# Tuning an antibody Fv against a MoaD/ThiS family protein

An arginine on a short helix stood out in the otherwise largely uncharged binding site of this target, a MoaD/ThiS family protein from Actinomycetes. Nothing here was measured: structures and outcomes alike were computed.

Target sequence: MATVTFVEETASGVRGEGRLVELAGERVTVEELIRRRVFLTPSESPARRPAQAPAESPEAQAEAALRAFAGNGLLVLVGDRQVTELDEEVELSAGTEVTFLRLVPLVGG

Starting Fv: VH: QVQLQESGPGLVKPSQTLSLTCSFSGFSLSSSSEFVGWIRQPSGKGLEWLAHIHYDDVTDYNPSLKSRLTISKDTSKNQVSLKITSVTAADTAVYFCAHMDYDGRLKAYWGQGTLVTVSS VL: DIQMTQSTSSLSASVGDRVTITCRASQSVLKVLNWYQQKPGKAVKLLIYYASSLQSGVPSRFSGSGSGTDYTLTISSLQQEDFATYFCQQALRIPYTFGQGTKLEIK

A model of the two together, with the target as the first chain:
């Protein structure tokens, strides 16, 4: 079990406040990080913008984020290191910061 | 096949509002991985990104022009529109719209552009 | 704003030549760097995204490389249809910014 911080950042340079996230293990794949981002608890979810009813299920949102990552529309940083492969395993320790840099307006996170 | 076509007034007087329309086909602007944006090119100069809009009406604007720009969409007509208020001669340019989609890889398609001249 | 500089505004070359066009960013763009081709009266065409990834349908004689602040577009053997203006663009930070272009002309 590892507690890490998920941070959302946009192309405008806006960084969200960090959200504490508890992961099942200390070694996870980049894919697991992206999926976990989508399924965060409601108390840790940012308000949607604009206020529109989403049509996509959480699973569809996860698949969209994974496809955006493959197209480099979503970048993932673990600490200061950019990770570029979905199947790459990363070691996480308490206090590790995972940054999701969105080049497209992905739902969730 | 993705296609985009810009239309605009051709000639606009200073201080007026410039209105541009991008009519598109081959996509529906319904995915969180895609957007439609506007880019302009003044004569003999480089390209300048203006704004883009996403499926859920999230917008981003070039900060240097933000107070004068409005981008909107009408998905029932497959159109994206741009308005630029208080135009001057510096707004004379060829205006392009473009579709970008990061689904699995980046796909990008531009229209052919439409010239707008700001002149009294 | 991230400034993109293409140090060469015009370049003369012959069919069959190897050509390299350079682009420098004022700060690192994490390889979020695109190359476009522009011909008069035609839609702008994406050639390379993410510094080195080739867009579908683009001939393999085009390639891109670079990291951090320094990026290059290479055409390994020029063809007649390659005479055009080439722009780099960073897509990491709003406002997205372009280099001023490099016009490739027939020698």
């Amino acid at each position: 079990m590892a507690t890490v911080t998920f941070v959302e950042e946009t192309a405008s340079g806006v960084r969200g406040e960090g959200r504490l996230v508890e992961l099942a293990g200390e070694r996870v794949t980049v894919e697991e990080l992206i999926r976990r981002r989508v399924f965060l608890t409601p108390s840790e979810s940012p308000a949607r913008r604009p206020a529109q009813a989403p049509a996509e299920s959480p699973e569809a949102q996860a698949e969209a984020a994974l496809r955006a990552f493959a197209g480099n529309g979503l970048l993932v940083l673990v600490g200061d290191r950019q990770v570029t492969e979905l199947d790459e395993e990363v070691e996480l320790s308490a206090g590790t910061e995972v940054t999701f840099l969105r080049l497209v307006p992905l739902v969730g996170g | 096949q993705v296609q985009l076509q810009e239309s605009g007034p051709g000639l606009v007087k200073p201080s007026q509002t410039l209105s541009l329309t991008c009519s598109f086909s081959g996509f529906s602007l319904s995915s969180s991985s895609e957007f439609v944006g506007w880019i302009r090119q003044p004569s003999g100069k480089g390209l300048e990104w203006l704004a883009h809009i996403h499926y859920d009406d999230v917008t981003d604007y070039n900060p240097s022009l933000k107070s004068r720009l409005t981008i909107s969409k009408d998905t029932s007509k497959n159109q994206v529109s741009l308005k630029i208020t208080s135009v001057t001669a510096a707004d004379t340019a060829v205006y392009f719209c473009a579709h970008m989609d990061y689904d699995g890889r980046l796909k990008a398609y531009w229209g052919q552009g439409t010239l707008v001249t700001v002149s009294s | 704003d991230i400034q993109m500089t293409q140090s060469t505004s015009s370049l003369s070359a012959s069919v069959g030549d190897r050509v390299t066009i350079t682009c420098r960013a004022s700060q690192s763009v994490l390889k979020v760097l695109n190359w476009y081709q522009q011909k008069p009266g035609k839609a702008v065409k994406l050639l390379i995204y993410y510094a080195s990834s080739l867009q579908s349908g683009v001939p393999s004689r085009f390639s891109g490389s670079g990291s951090g602040t320094d990026y290059t577009l290479t055409i390994s053997s020029l063809q007649q249809e390659d005479f055009a203006t080439y722009f780099c663009q960073q897509a990491l930070r709003i406002p997205y910014t372009f280099g001023q272009g490099t016009k490739l002309e027939i020698k």

Numbering is sequential along each chain, and binder residues are marked VH or VL.

That arginine, target Arg67, began with a salt bridge to VH Asp103 and a backbone hydrogen bond to VH Gly104. VH Tyr102 lay against target Asn72, Gly73 and Val104, and VH His54 against Pro105. The VL loops reached target Glu9 to Ser12, Asn72, Gln82, Leu101 and Leu103.

## Trial 1: VH D56N and R105K

VH D56N with R105K was a predicted improvement on the starting design. In CDR-H2, VH Asp56 had grazed target Arg49, whereas the asparagine grazed Pro105. In CDR-H3, lysine kept arginine's faint contact with target Gly71. Such light contacts did not explain the gain. Both mutations were carried forward into the working design.

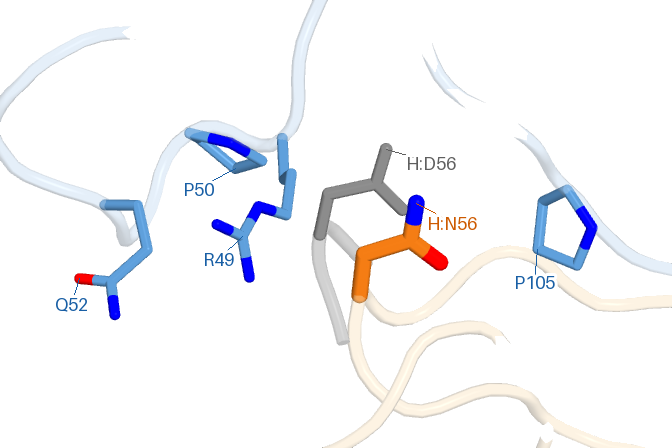
VH D56N, with the old side chain gray, the new one orange, and target Arg49, Pro50, Gln52 and Pro105 blue. Only one of the repeated predictions is pictured each time, with dashes for its possible hydrogen bonds; the text follows the consensus of the predictions, so the two can differ.

## Trial 2: VH K105E

The VH K105E variant was expected to bind more weakly than the working design. Glutamate lost touch with target Gly71, the binder shifted, and the salt bridge to Arg67 broke. A second acid so near VH Asp103 may have unsettled the loop.

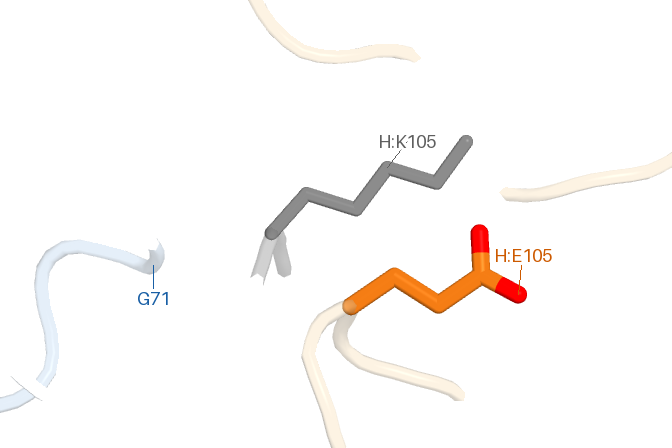
VH K105E with target Gly71.

## Trial 3: VH H54E and N56D

In the VH H54E, N56D variant, modelled binding was weaker than in the working design. Both CDR-H2 positions let go of target Pro105, and the binder moved toward Gly108 and Gly109, losing its salt bridge and hydrogen bond to Arg67. Acids probably suited this nonpolar patch poorly, though their effects were not separated.

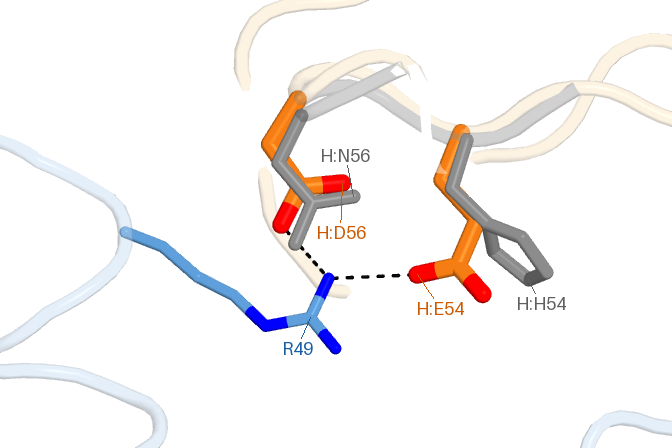
VH H54E and N56D with target Arg49, the old binder laid onto the new pose.

## Trial 4: VH Y55N and G104P

With VH Y55N and G104P, predicted binding came out about equal to that of the working design. VH Asn55 lost tyrosine's glancing contacts with target Pro105 and Val107. VH Pro104, which has no backbone NH, gave up the hydrogen bond to target Arg67 and only brushed Gly71. That bond seemed dispensable, unless the other mutation compensated. Neither was kept.

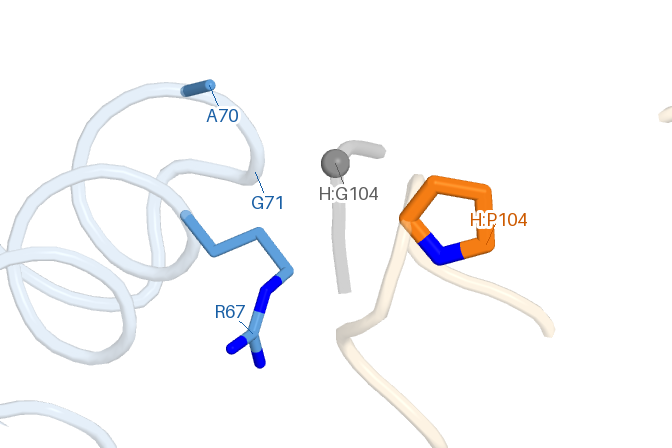
VH G104P with target Arg67, Ala70 and Gly71.

## Trial 5: VH Y102N

Next to the working design, the VH Y102N variant was predicted to bind worse. The CDR-H3 tyrosine had covered target Asn72, Gly73 and Val104, but asparagine merely skimmed Gly71. The binder slid and lost its bonds to Arg67, suggesting that the ring helped seat the whole loop.

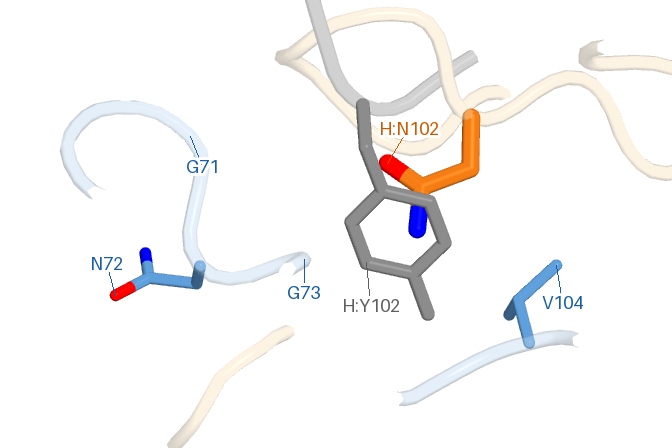
VH Y102N with target Gly71, Asn72, Gly73 and Val104.

## Trial 6: VH Y102W

VH Y102W was computed to be a probable impairment. Tryptophan kept target Asn72 but traded Gly73 and Val104 for Pro105, and the displaced binder again lost its bonds to Arg67. Being aromatic was apparently not enough: the larger ring seemed a poorer fit.

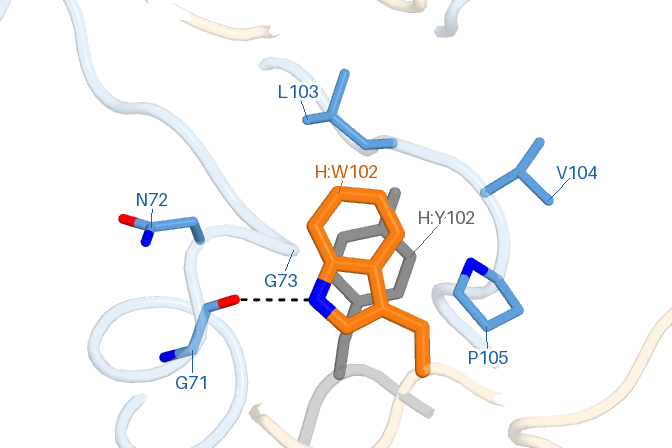
VH Y102W with target Asn72, Gly73, Val104 and Pro105.

## Trial 7: VH Y102I and K105Q

VH Y102I with K105Q was a predicted regression from the working design. Isoleucine held target Val104 but not Asn72 or Gly73, glutamine left Gly71, and the backbone bond to Arg67 disappeared. A branched side chain perhaps replaced only part of the flat ring's surface, although either mutation could have contributed.

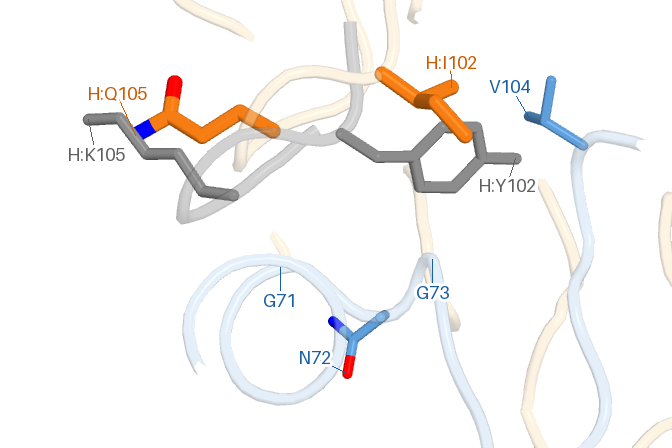
VH Y102I and K105Q with target Gly71, Asn72, Gly73 and Val104.

## Trial 8: VH Y102S and VL A91V

The VH Y102S, VL A91V variant was expected to bind far more weakly than the working design. Serine scarcely reached target Gly71 and Val104, and the pose changed. In CDR-L3, valine brushed target Leu103 as alanine had. The missing ring was the likelier cause, but it was not isolated.

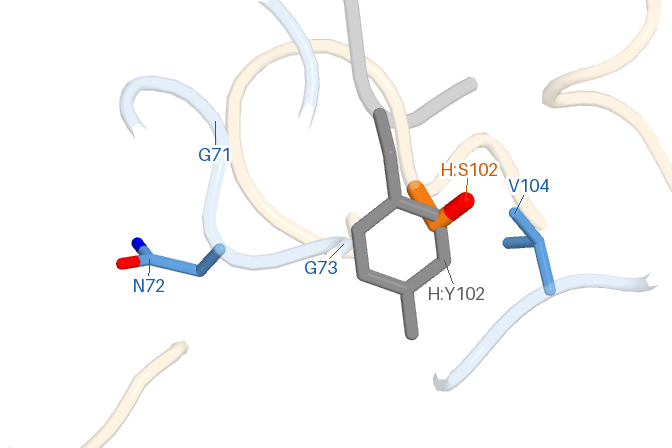
VH Y102S with target Gly71, Asn72, Gly73 and Val104.

## Trial 9: VH H54F

In the VH H54F variant, modelled binding was stronger than in the working design. Histidine had rested on target Pro105, while phenylalanine covered both Val104 and Pro105. A wholly nonpolar ring plausibly matched these hydrocarbon side chains better. The mutation joined the working design.

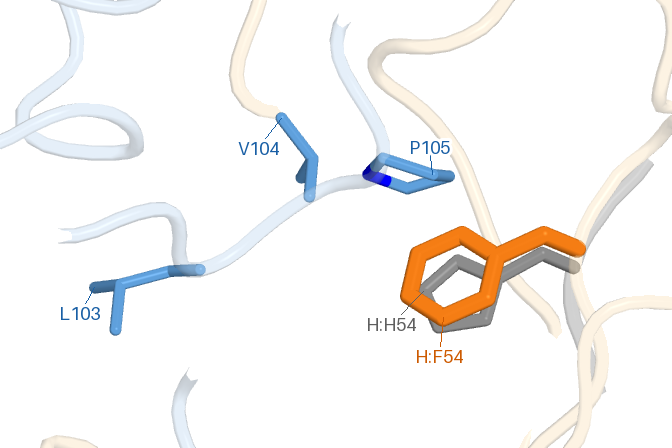
VH H54F with target Leu103, Val104 and Pro105.

## Trial 10: VH N56D and K105E

With VH N56D and K105E, predicted binding came out far weaker than for the working design. The light contacts with target Pro105 and Gly71 vanished, the binder shifted, and VH Asp103 parted from target Arg67. Added negative charge seemed costly even at the rim of the interface.

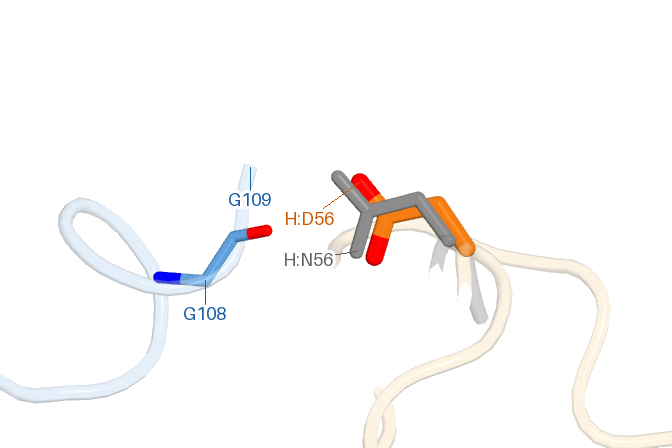
VH N56D with target Gly108 and Gly109, the old binder laid onto the new pose.

## Trial 11: VH F54E and VL Y49I

Next to the working design, the VH F54E, VL Y49I variant was predicted to bind far worse. Glutamate only skimmed target Val104 and Pro105, and the framework isoleucine lost tyrosine's slight contact with Asn72. The binder moved, losing its backbone bond to Arg67. This trial alone could not divide the blame.

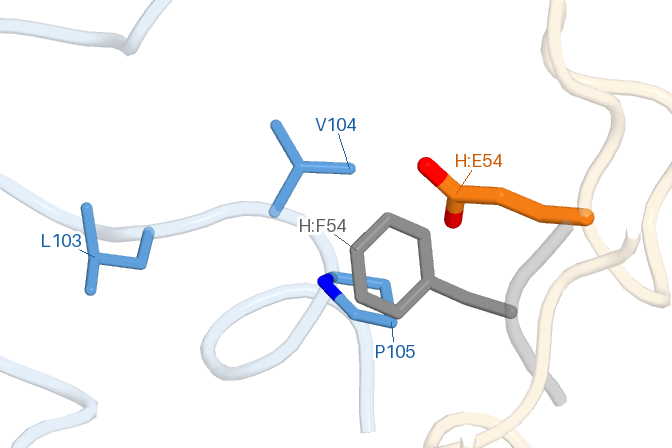
VH F54E with target Leu103, Val104 and Pro105.

## Trial 12: VH F54E

VH F54E alone was computed to be a probable impairment, and a large one. Glutamate found no lasting partner, and in the altered pose VH Tyr102 left target Asn72 and Val104. This mutation thus sufficed for a large loss, presumably because burying a charge against valine and proline is unfavorable.

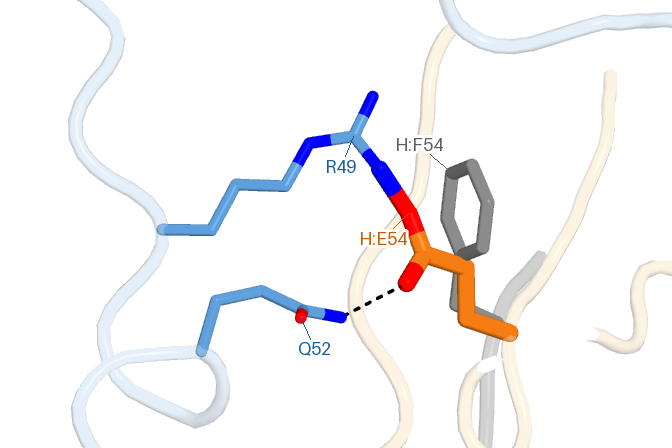
VH F54E with target Arg49 and Gln52, the old binder laid onto the new pose.

## Trial 13: VH F54E and VL I94V

VH F54E with VL I94V was a large predicted regression from the working design. In CDR-L3, valine preserved isoleucine's packing and backbone hydrogen bond with target Ala11. The binder shifted and the glutamate formed a salt bridge with target Arg102, which apparently could not repay the lost packing on Val104 and Pro105.

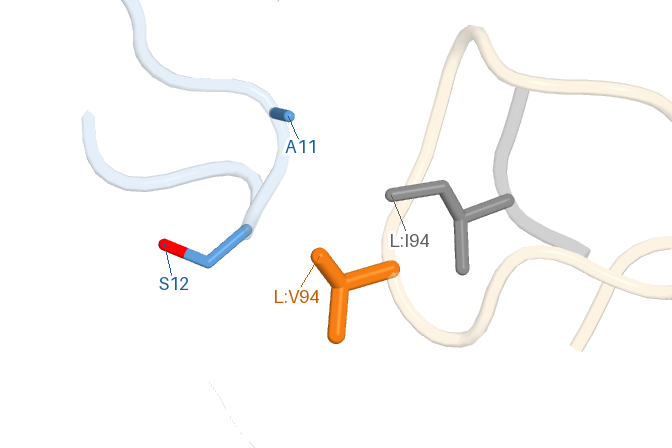
VL I94V with target Ala11 and Ser12.

## Trial 14: VL Y96F

The VL Y96F variant was expected to bind on par with the working design. This CDR-L3 tyrosine had grazed target Ala11 and Leu103, and phenylalanine still grazed Ala11. The hydroxyl seemed to matter little, and tyrosine stayed.

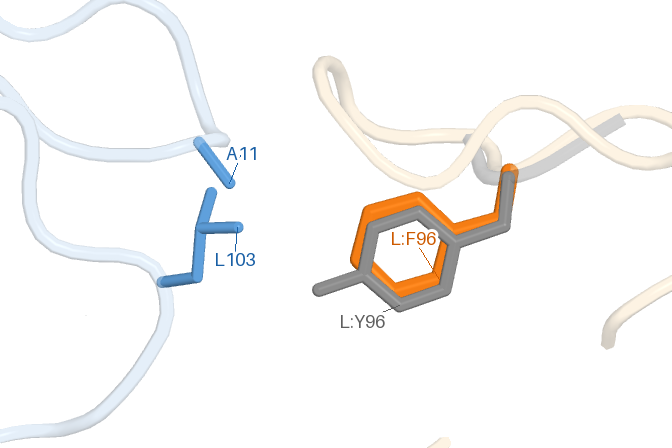
VL Y96F with target Ala11 and Leu103.

## Trial 15: VH N56D

In the VH N56D variant, modelled binding was far weaker than in the working design. Aspartate brushed target Arg49 instead of Pro105, the pose changed, and the salt bridge to Arg67 broke. Since asparagine and aspartate are nearly the same shape, this single reversion pointed to charge as the cause.

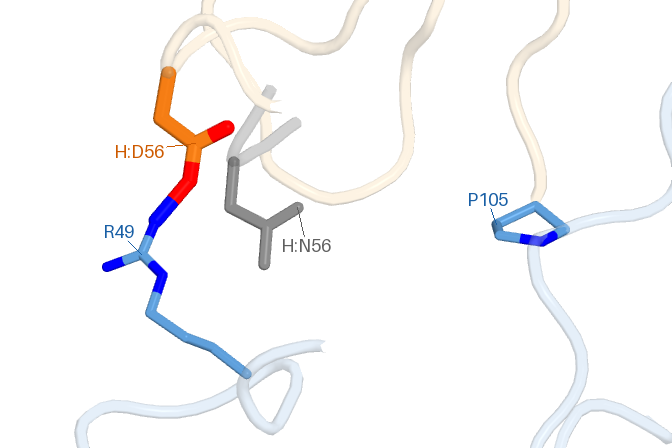
VH N56D with target Arg49 and Pro105.

## Trial 16: VL Y50R and I94V

With VL Y50R and I94V, predicted binding came out stronger than for the working design. In CDR-L2, arginine stayed against target Asn72 and exchanged tyrosine's hydrogen bond to Gln82 for one to the Ala70 backbone. Valine kept its hold on target Ala11. Elsewhere, VH Tyr55 settled onto target Pro105, and VL Leu30 gained a backbone hydrogen bond to target Gln82. Arginine may have suited the exposed carbonyls at the helix end, but neither mutation was tested alone. Both were kept.

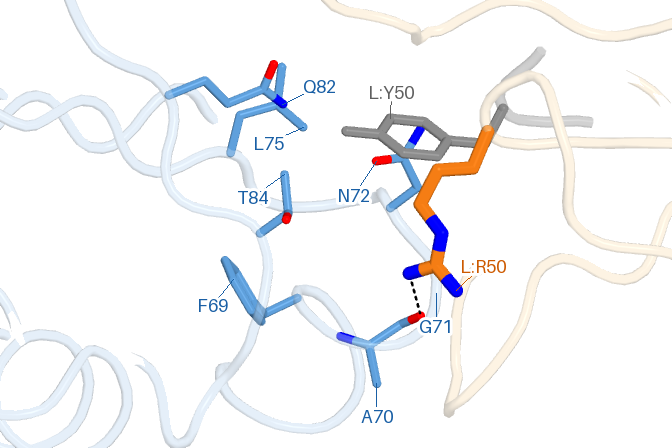
VL Y50R with target Ala70, Asn72 and Gln82.

## The final design and what this target wanted

The best design carried VH H54F, D56N and R105K with VL Y50R and I94V. It was predicted to bind far better than the start, with moderate confidence in the modelled interface.

Final Fv: VH: QVQLQESGPGLVKPSQTLSLTCSFSGFSLSSSSEFVGWIRQPSGKGLEWLAHIFYNDVTDYNPSLKSRLTISKDTSKNQVSLKITSVTAADTAVYFCAHMDYDGKLKAYWGQGTLVTVSS VL: DIQMTQSTSSLSASVGDRVTITCRASQSVLKVLNWYQQKPGKAVKLLIYRASSLQSGVPSRFSGSGSGTDYTLTISSLQQEDFATYFCQQALRVPYTFGQGTKLEIK

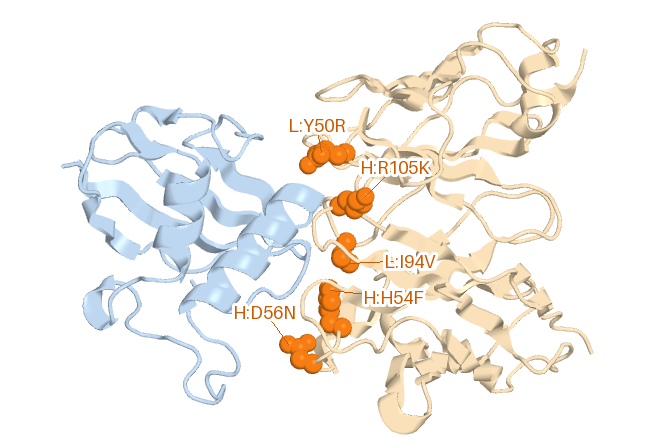
The final complex, with the target pale blue, the binder pale orange and side chains that differ from the start as orange spheres.

The predictions favored two rings around target Val104: a nonpolar phenylalanine at VH 54, also covering Pro105, and tyrosine at VH 102, also covering Asn72 and Gly73. They favored keeping VH Asp103 paired with target Arg67, with neutral asparagine at VH 56 and lysine over glutamate at VH 105.

In VL, the favored design placed Arg50 by the target's helix and nonpolar side chains at positions 30, 32 and 92 against target Leu75, Leu101 and Leu103. VL Arg93 paired with target Glu9, and VL Val94 bonded to the backbone of target Ala11.

The predictions argued against acids at VH 54, 56 and 105, and against every variant that replaced VH Tyr102. Most such changes moved the binder and cost contacts beyond the mutated residue.